# Fitting a nanobody to the surface of YafO

How does a protein grip a surface where oily side chains lie among charged ones? Covering a nonpolar patch is usually favorable, but covering the charge beside it strips away water that some new partner must replace. That is the problem posed by this site on YafO, an mRNA interferase toxin from Escherichia coli.

The target sequence: MRVFKTKLIRLQLTAEELDALTADFISYKRDGVLPDIFGRDALYDDSFTWPLIKFERVAHIHLANENNPFPPQLRQFSRTNDEAHLVYCQGAFDEQAWLLIAILKPEPHKLARDNNQMHKIGKMAEAFRMRF

The starting binder, a nanobody (VHH): EVQLVESGGGLVQPGGSLTLSCAASGFTVSTNAMAWYRQAPGKKRELVAGITSGGSTKYADSVKGRFTISRDNAKNSVYLQMNSLRAEDTAVYYCAATIPARRVPPTLYTYWGQGTLVTVSS

Computed backbone of the complex, before any changes:
């Protein structure tokens, strides 16, 4: 399993933060272990979703902060910590390849409706999925 | 139910041509990445050609200039045109798609056809 990172997410997080997030992501996707800071995990697929985001199967994970993790029994159904979303995609030709694209914060639902930003995110996913 | 059905394999002489077909059902070929893989005896399965959702193509170095991937949206099908075939192209060829599974969480899953045998021999 290989986890790649965009320049954008590398500018948003310190190296230590990104390494911890990557380890949590690997534990989640490879091993099925739900980290305390991960909540709902879903494709962007509503009527407001930018078409390129849908076509490139871009998804998001709701994030809690270190001091207020989701309760384990509610993590997959919870939307209570809506301060940040991890945006990511998986390879088109290599299901073991993953790209961490960006953190959307604050107001990640509002940011996901910004078609200019989501187009840029979609282009990053498209470029990755042409290679992987 | 997602299904991929390959056809068009057979015996061909070196330098010959074949066209492989893949009929897809349960999803739309035109909006998804599609690929051809092959596996020769005693070797690992390898990517031969891919076509992205946007229509861009990629090829293994060993087949560039000889093989062409294409799709036909009206027939919901993907093709592999194989020209200038060589003995080393002998393999079982698989059509594949990496698309969302219906079950949660949102993880893409590779669906495989049953394969079609291509034999290149005198």
């Amino acid at each position: 399993m290989r986890v790649f990172k965009t320049k954008l997410i590398r500018l948003q997080l310190t190296a230590e933060e990104l390494d911890a997030l990557t380890a949590d992501f690997i534990s989640y996707k490879r091993d099925g272990v739900l980290p305390d800071i991960f909540g709902r995990d879903a494709l962007y697929d509503d009527s407001f979703t930018w078409p390129l985001i849908k076509f490139e199967r871009v998804a998001h994970i709701h994030l809690a902060n270190e001091n207020n993790p989701f309760p384990p029994q509610l993590r997959q159904f919870s939307r209570t910590n809506d301060e940040a979303h991890l945006v990511y995609c998986q390879g088109a030709f290599d299901e073991q390849a993953w790209l961490l694209i960006a953190i959307l914060k604050p107001e990640p639902h509002k940011l996901a409706r910004d078609n200019n930003q989501m187009h840029k995110i979609g282009k990053m996913a498209e470029a990755f999925r042409m290679r992987f | 139910e997602v299904q991929l059905v390959e056809s068009g394999g057979g015996l061909v002489q070196p330098g010959g041509s074949l066209t492989l077909s893949c009929a897809a059902s349960g999803f739309t070929v035109s909006t998804n990445a599609m690929a051809w893989y092959r596996q020769a005896p005693g070797k690992k399965r390898e990517l031969v050609a891919g076509i992205t959702s946007g229509g861009s193509t990629k090829y293994a170095d060993s087949v560039k200039g000889r093989f062409t991937i294409s799709r036909d949206n009206a027939k919901n099908s993907v093709y592999l045109q194989m020209n200038s075939l060589r003995a080393e192209d002998t393999a079982v060829y698989y059509c594949a798609a990496t698309i969302p599974a219906r079950r949660v969480p949102p993880t893409l899953y590779t669906y495989w056809g049953q394969g079609t045998l291509v034999t290149v021999s005198s």

Every structure here is predicted by computer, and every outcome is calculated from the modelled interface rather than measured. Residues are numbered sequentially along each chain, not by an antibody scheme. All replacements are in the binder, whose three variable loops are CDR1, CDR2 and CDR3. Each design is built on the template, meaning the best design so far, and its replacements are kept only if it improves on that template.

## P100E

The binder's P100, in CDR3, rests against the target's L43 and R57. What happens if it becomes glutamate?

The replacement is predicted to be harmful. E100 hardly reaches L43 and does not pair with R57, although the binder's R103 gains a salt bridge to the target's D45. Proline's compact nonpolar ring probably suits this spot better than a flexible acid.

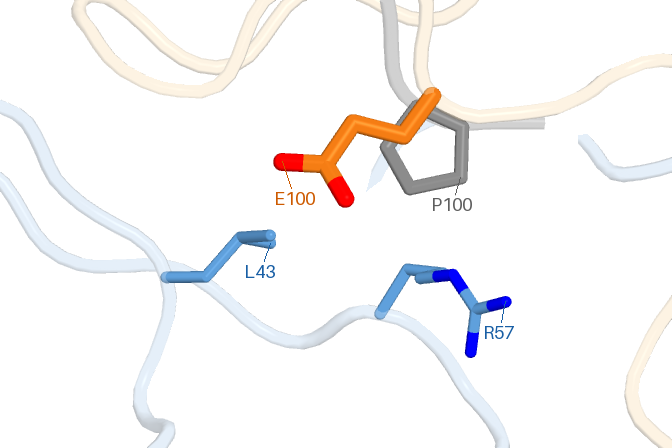
P100E beside the target's L43 and R57, with the old side chain in gray, the new one in orange and target residues in blue. Dashes in these pictures mark polar contacts in a single prediction; the text follows the consensus of the predictions, so the two can differ.

## P106K

Further along CDR3, P106 lies on the target's strand residues D41, A42 and L43. How does lysine fare there?

It is predicted to weaken binding greatly. K106 touches D41 and L43 but leaves A42, and no salt bridge forms. Elsewhere, the binder's N32 loses its hydrogen bond to the target's R57. A long, charged chain seems a poor fit, even with an acid nearby.

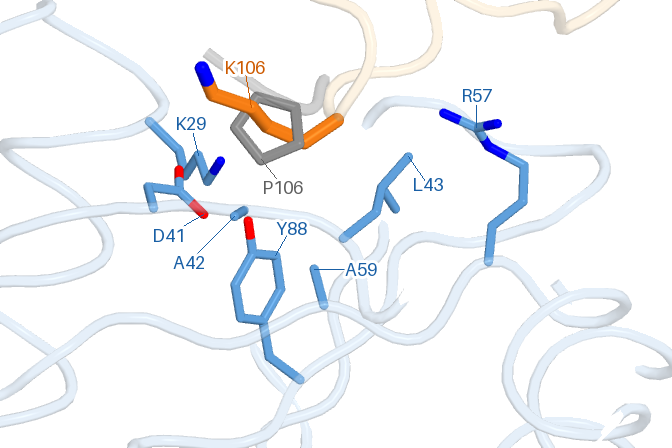
P106K among target residues including D41, A42 and L43.

## T52Y

In CDR2, T52 touches the target's F93 and M130. What does a much larger tyrosine do?

The change is predicted to be harmless, with no real gain. Y52 keeps both contacts, reaches the target's A92 and R129, and hydrogen-bonds to its E56. However, the binder's N32, A35 and S56 each lose an interaction, which may cancel the benefit.

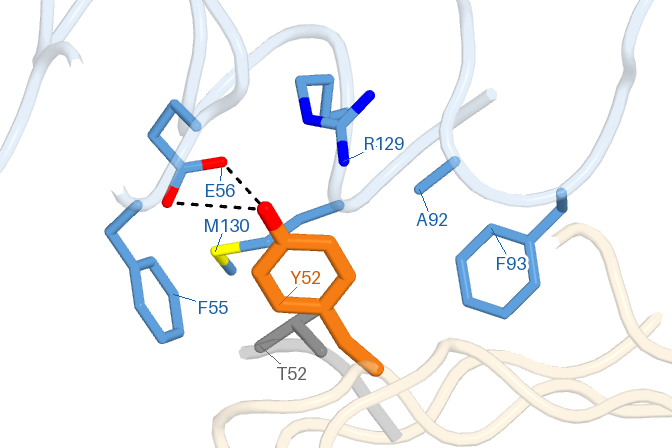
T52Y with the target's E56, A92, F93, R129 and M130.

## A35W/L108H

A35, in CDR1, meets the target's F93. L108, in CDR3, lies against the target's R57 and Q90, and its backbone hydrogen-bonds to Q90. What if they become tryptophan and histidine?

Together they are expected to hurt badly. The binder cannot be placed reliably, so there are no new contacts to interpret. Tryptophan may overfill the space beside F93, but the two effects cannot be separated.

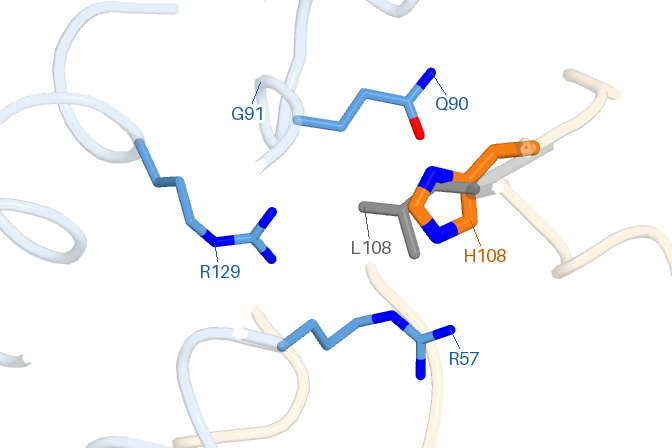
L108H with the target's R57, Q90, G91 and R129.

## S53G/T98S

S53, in CDR2, hydrogen-bonds to the target's E56, and T98, in CDR3, to the backbone of the target's A92. What comes of trimming them to glycine and serine?

This design is predicted to diminish binding. G53 only grazes the target's F55 and E56, while S98 keeps its bond and touches the target's A92 and F93. The binder's T52 gains hydrogen bonds but leaves F93, and its framework residue Y37 loses a bond to the F93 backbone. A looser hold on that loop may be the cost, with either replacement responsible.

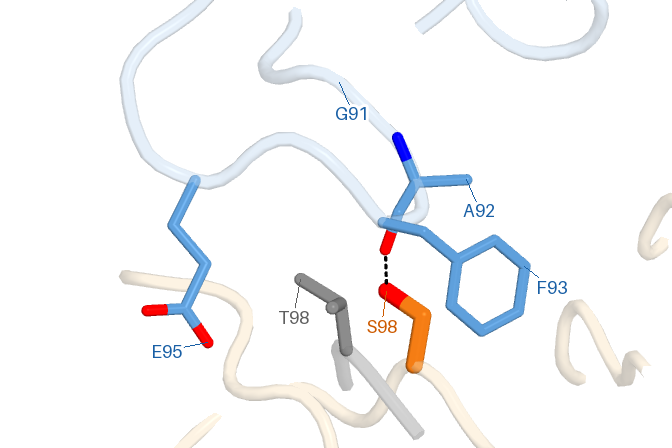
T98S beside the target's G91, A92, F93 and E95.

## L108E

The binder's L108 leans on the target's Q90 and positively charged R57. What follows if glutamate takes its place?

A large loss of binding is predicted. E108 does form a salt bridge with R57 and keeps the backbone bond to Q90, but the binder's N32 loses its bond to R57, and some packing on the target's F93 and M130 disappears. The new ion pair probably fails to repay these losses and the cost of dehydrating an acid.

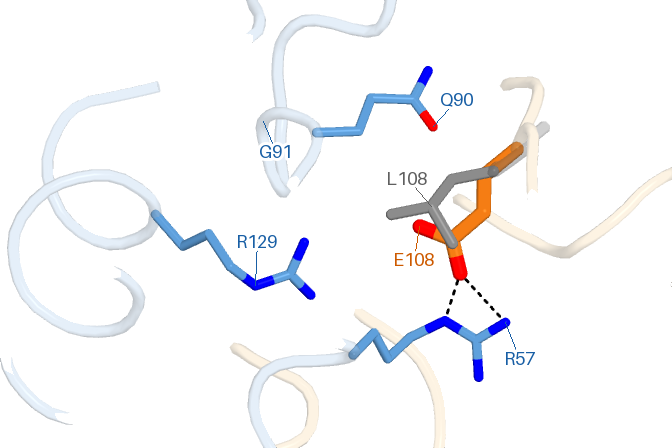
L108E with the target's R57, Q90, G91 and R129.

## P106R

Return to the binder's P106, on the target's D41, A42 and L43. Does arginine, with its broad hydrogen-bonding tip, behave differently from lysine?

It too is predicted to be very harmful, and no dependable binding arrangement emerges. Both results suggest that this position has little tolerance for long, positive side chains.

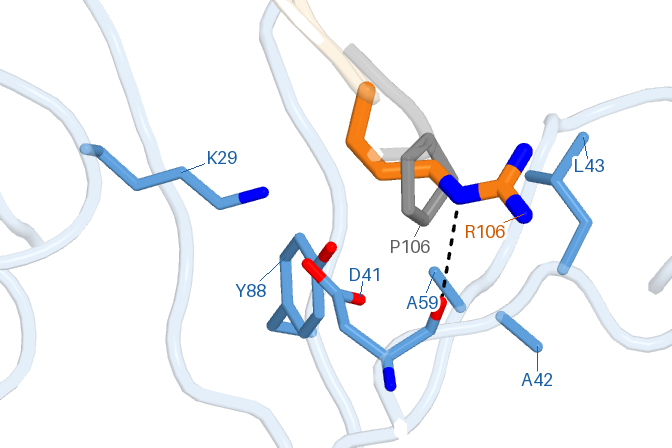
P106R near the target's K29, D41, A42 and L43.

## T98W

The binder's T98 offers a hydrogen bond to the backbone of the target's A92. What if tryptophan stands there instead?

This is expected to hurt severely, and the binder's placement becomes uncertain. Plausibly, a bulky double ring cannot fit where threonine approaches the target's main chain.

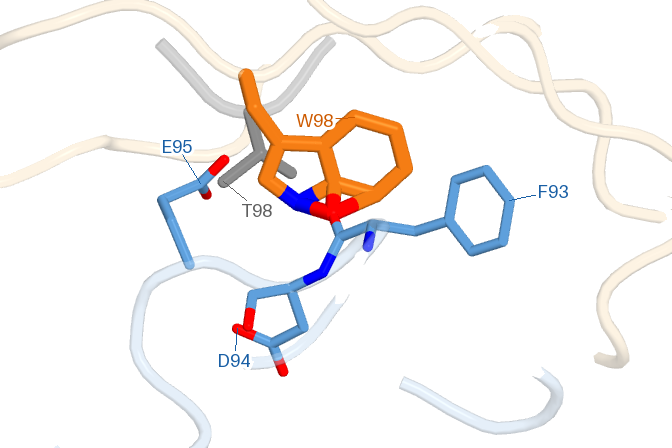
T98W near the target's F93, D94 and E95, with the old binder laid onto the new pose.

## L108A

How much does the binder's L108 owe to its side-chain contacts with the target's R57 and Q90, and what happens when it shrinks to alanine?

Predicted binding is about unchanged. A108 gives up the packing but retains the backbone bond to Q90, while contacts elsewhere shift. Leucine's bulk appears dispensable, so the trouble with glutamate more likely came from what it introduced.

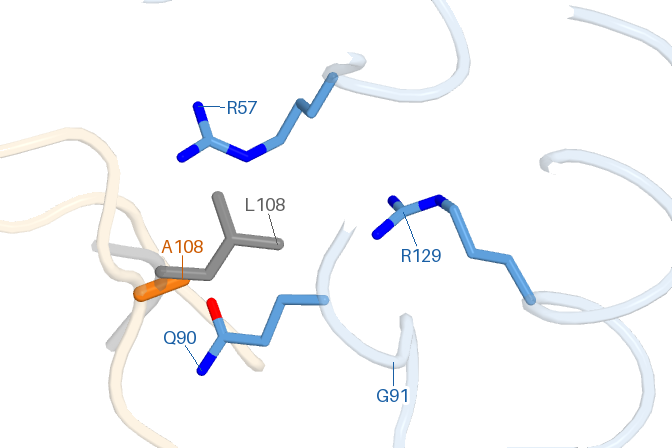
L108A with the target's R57, Q90, G91 and R129.

## N32W/G50Y

N32, in CDR1, hydrogen-bonds to the target's R57, and G50, in CDR2, just brushes the target's F93. How does the interface respond to tryptophan and tyrosine here?

The pair is predicted to weaken binding sharply. The modelled complex is too uncertain to explain why, though crowding by either ring is possible.

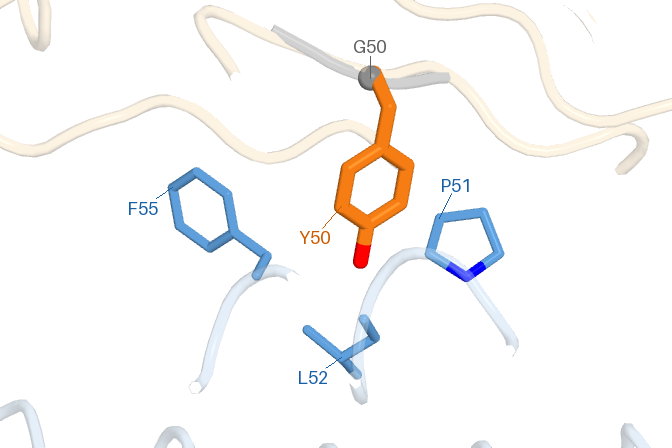
G50Y near the target's P51, L52 and F55, with the old binder laid onto the new pose.

## K58R/P106V

K58, in CDR2, touches the target's F93 and hydrogen-bonds to the backbone of its R131. The binder's P106 still covers the target's D41, A42 and L43. What do arginine and valine bring?

They are predicted to strengthen binding, and this design becomes the template. R58 keeps the bond to R131. V106 preserves proline's packing and adds backbone hydrogen bonds to the target's K29 and D41, while the binder's P105 settles against K29. Valine is compact and nonpolar like proline, but has a backbone NH to donate. That could explain the gain, although R58 may contribute too.

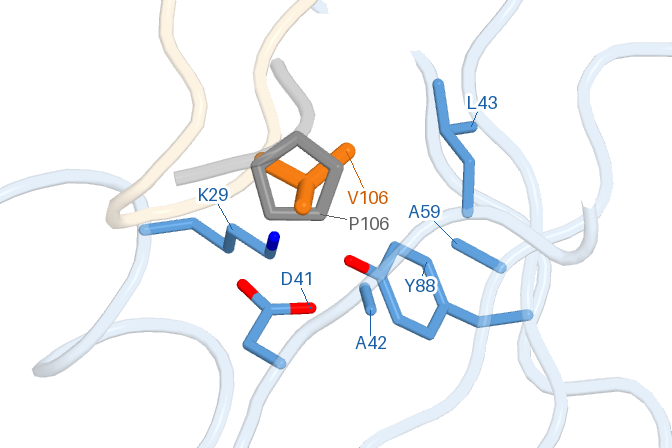
P106V among target residues including K29, D41, A42 and L43.

## S53G

In the new template, the binder's S53 hydrogen-bonds to the backbone of the target's F55. What does glycine do on its own?

It is predicted to be helpful and joins the template. G53 itself scarcely meets the target, but the binder's T52 and the backbone of its G54 now bond to the target's E56, and the binder's S56 bonds to the target's E126. Removing the side chain apparently lets the loop settle. This casts suspicion on T98S in the earlier pair, though the template was different then.

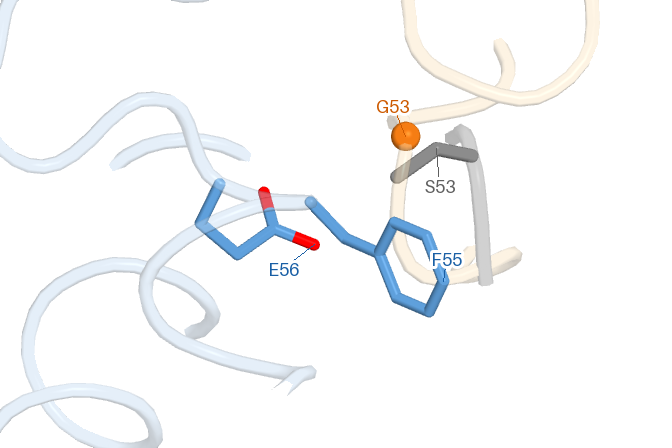
S53G beside the target's F55 and E56.

## G53A

The binder's G53 only skims the target's F55 and E56. What difference does alanine's methyl group make?

It is expected neither to help nor to hurt, so glycine stays. A53 gains contact with F55, but the binder's T31 loses it, and T52 loses its bond to the target's E56. The exchange looks roughly even.

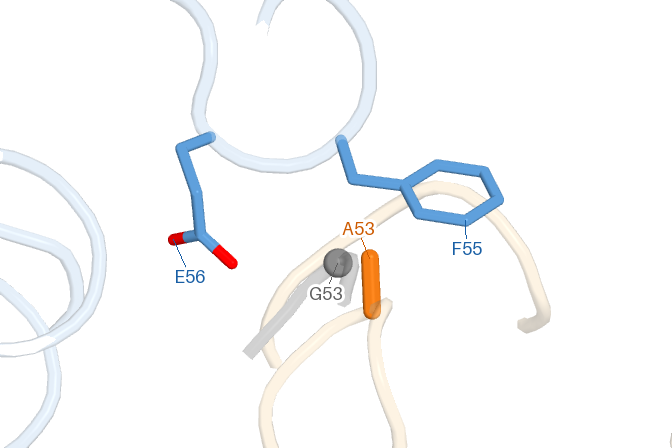
G53A beside the target's F55 and E56.

## P105F/V106N

In CDR3, P105 rests on the target's Y28 and K29, while V106 covers the target's D41, A42 and L43 and makes backbone bonds to K29 and D41. What if they become phenylalanine and asparagine?

Binding is predicted to diminish greatly. F105 bonds to K29 through its backbone, but its packing moves to the target's D41 and F77. N106 hydrogen-bonds to D41 and gives up L43. Losing proline's rigidity or valine's nonpolar contact could each be to blame.

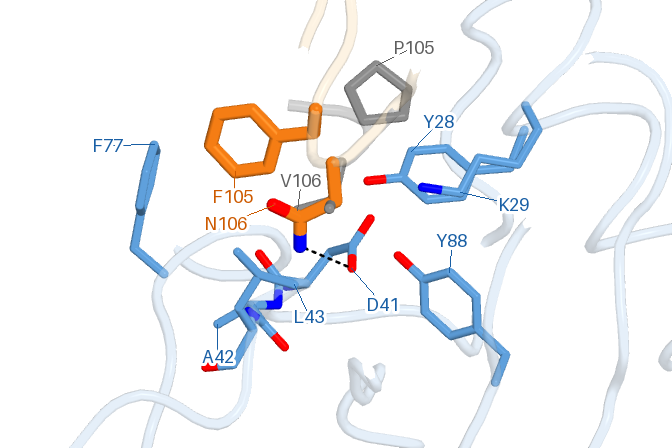
P105F/V106N with the target's Y28, K29, D41, A42, L43 and F77.

## T52H/Y109K

The binder's T52 now bonds to the target's E56 and touches its F93, R129 and M130. Y109, in CDR3, has only glancing contact with the target's E95. How do histidine and lysine compare?

The pair is predicted to be harmless but no better, and is not kept. H52 retains threonine's contacts and adds a bond to the R129 backbone, while K109 stays peripheral. The binder's G54 loses its bond to E56, so a ring at position 52 again seems to trade one interaction for another.

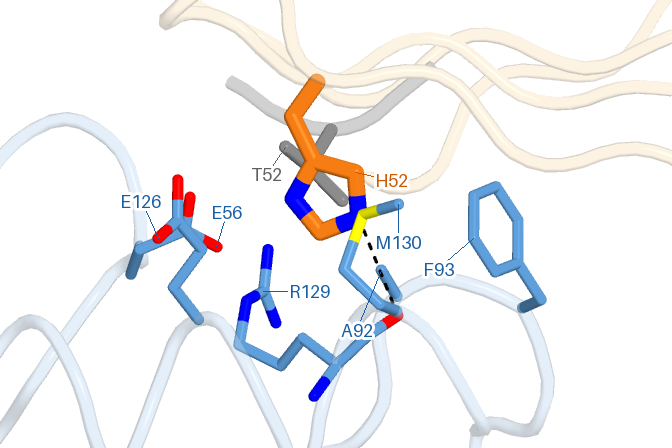
T52H with the target's E56, F93, R129 and M130.

## G53D/S56V

In CDR2, G53 lies at the edge of the target's F55 and E56, and S56 bonds to the target's E126 and touches its M130. What happens with aspartate and valine?

These replacements are expected to hurt. D53 forms salt bridges with the target's R57 and R129. V56 keeps M130 but has no hydroxyl for E126, and the binder's T52 loses its bond to the target's E56. The loop's hydrogen bonds may be worth more than the new ion pairs, though neither replacement is tested alone.

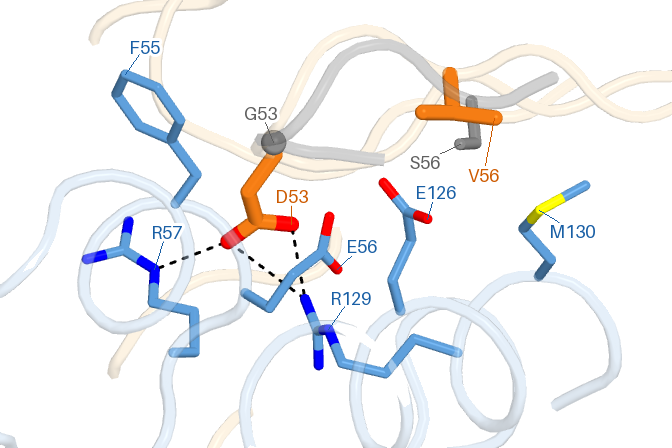
G53D/S56V with the target's E56, R57, E126, R129 and M130.

## V106K/L108Q

The binder's V106 holds the target's K29 and its D41 to L43 stretch, while the binder's L108 meets the target's R57 and Q90. What do lysine and glutamine make of these places?

The design is predicted to be very harmful. K106 loses the packing and backbone bonds, keeping only a faint touch on K29. Q108 finds hydrogen bonds to the target's R129 and the backbone of its G91 and A92. Lysine is the likelier culprit, given its earlier showing, but glutamine is not cleared.

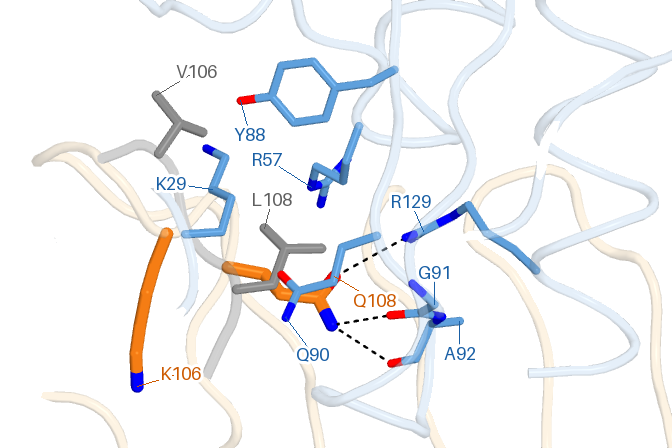
V106K/L108Q with the target's K29, R57, Q90, G91, A92 and R129.

## Y109K/T110I

In CDR3, Y109 hardly touches the target's E95, whereas T110 lies against it and hydrogen-bonds to it through both backbone and side chain. What follows from lysine and isoleucine?

The pair is predicted to boost binding and is kept. I110 gives up the side-chain bond, retains the backbone bond and packing with E95, and reaches the target's F93, which the binder's R58 now leaves. K109 remains at the margin. Isoleucine against an aromatic ring is a plausible source of the gain, although lysine's charge near an acidic loop could also matter.

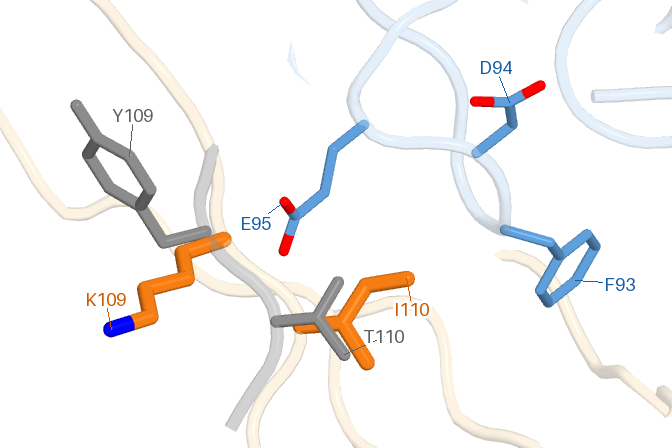
Y109K/T110I with the target's F93, D94 and E95.

## S53G/K58R/P106V/Y109K/T110I

The best design overall carries these five replacements and is predicted to bind far more strongly than the starting nanobody, with a confidently modelled interface.

Its sequence: EVQLVESGGGLVQPGGSLTLSCAASGFTVSTNAMAWYRQAPGKKRELVAGITGGGSTRYADSVKGRFTISRDNAKNSVYLQMNSLRAEDTAVYYCAATIPARRVPVTLKIYWGQGTLVTVSS

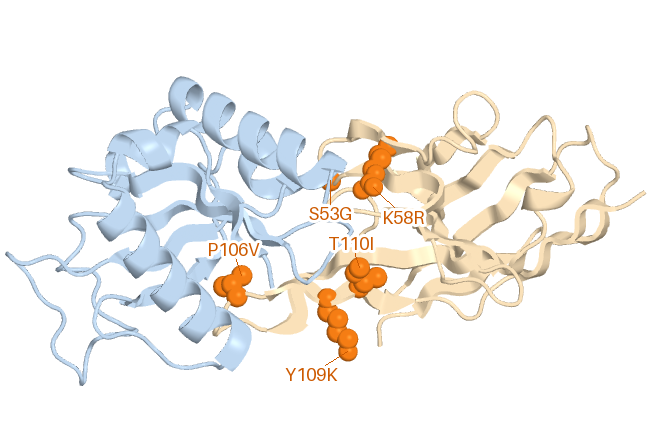
The whole final complex, with the target in pale blue, the binder in pale orange and the side chains that differ from the start as orange spheres.

So what does YafO want from a binder? Around the target's A92, F93 and E95, the predictions favor modest nonpolar side chains supported by hydrogen bonds involving the main chain. The binder's A33, A35, L47 and I110 supply the packing, while its Y37 and T98 bond to the target's backbone. On the target's D41 to L43 stretch, they favor compact nonpolar residues, with proline at binder position 100 and valine at 106, alongside P105 on the target's Y28 and K29. Binder position 108 accepts leucine or alanine, both keeping the backbone bond to the target's Q90.

In CDR2, the predictions favor glycine or alanine at 53 and hydrogen-bond donors at 52 and 56, facing the target's E56 and E126, with the binder's R58 reaching the backbone of the target's R131. Position 52 has room for a ring but shows no gain from one.

They disfavor long positive side chains at binder position 106, glutamate at 100 or 108, and tryptophan at 98. Large aromatics at 32, 35 and 50 are also suspect, though tested only in pairs. On this surface, a close fit that preserves the neighboring hydrogen bonds is predicted to serve better than an added salt bridge.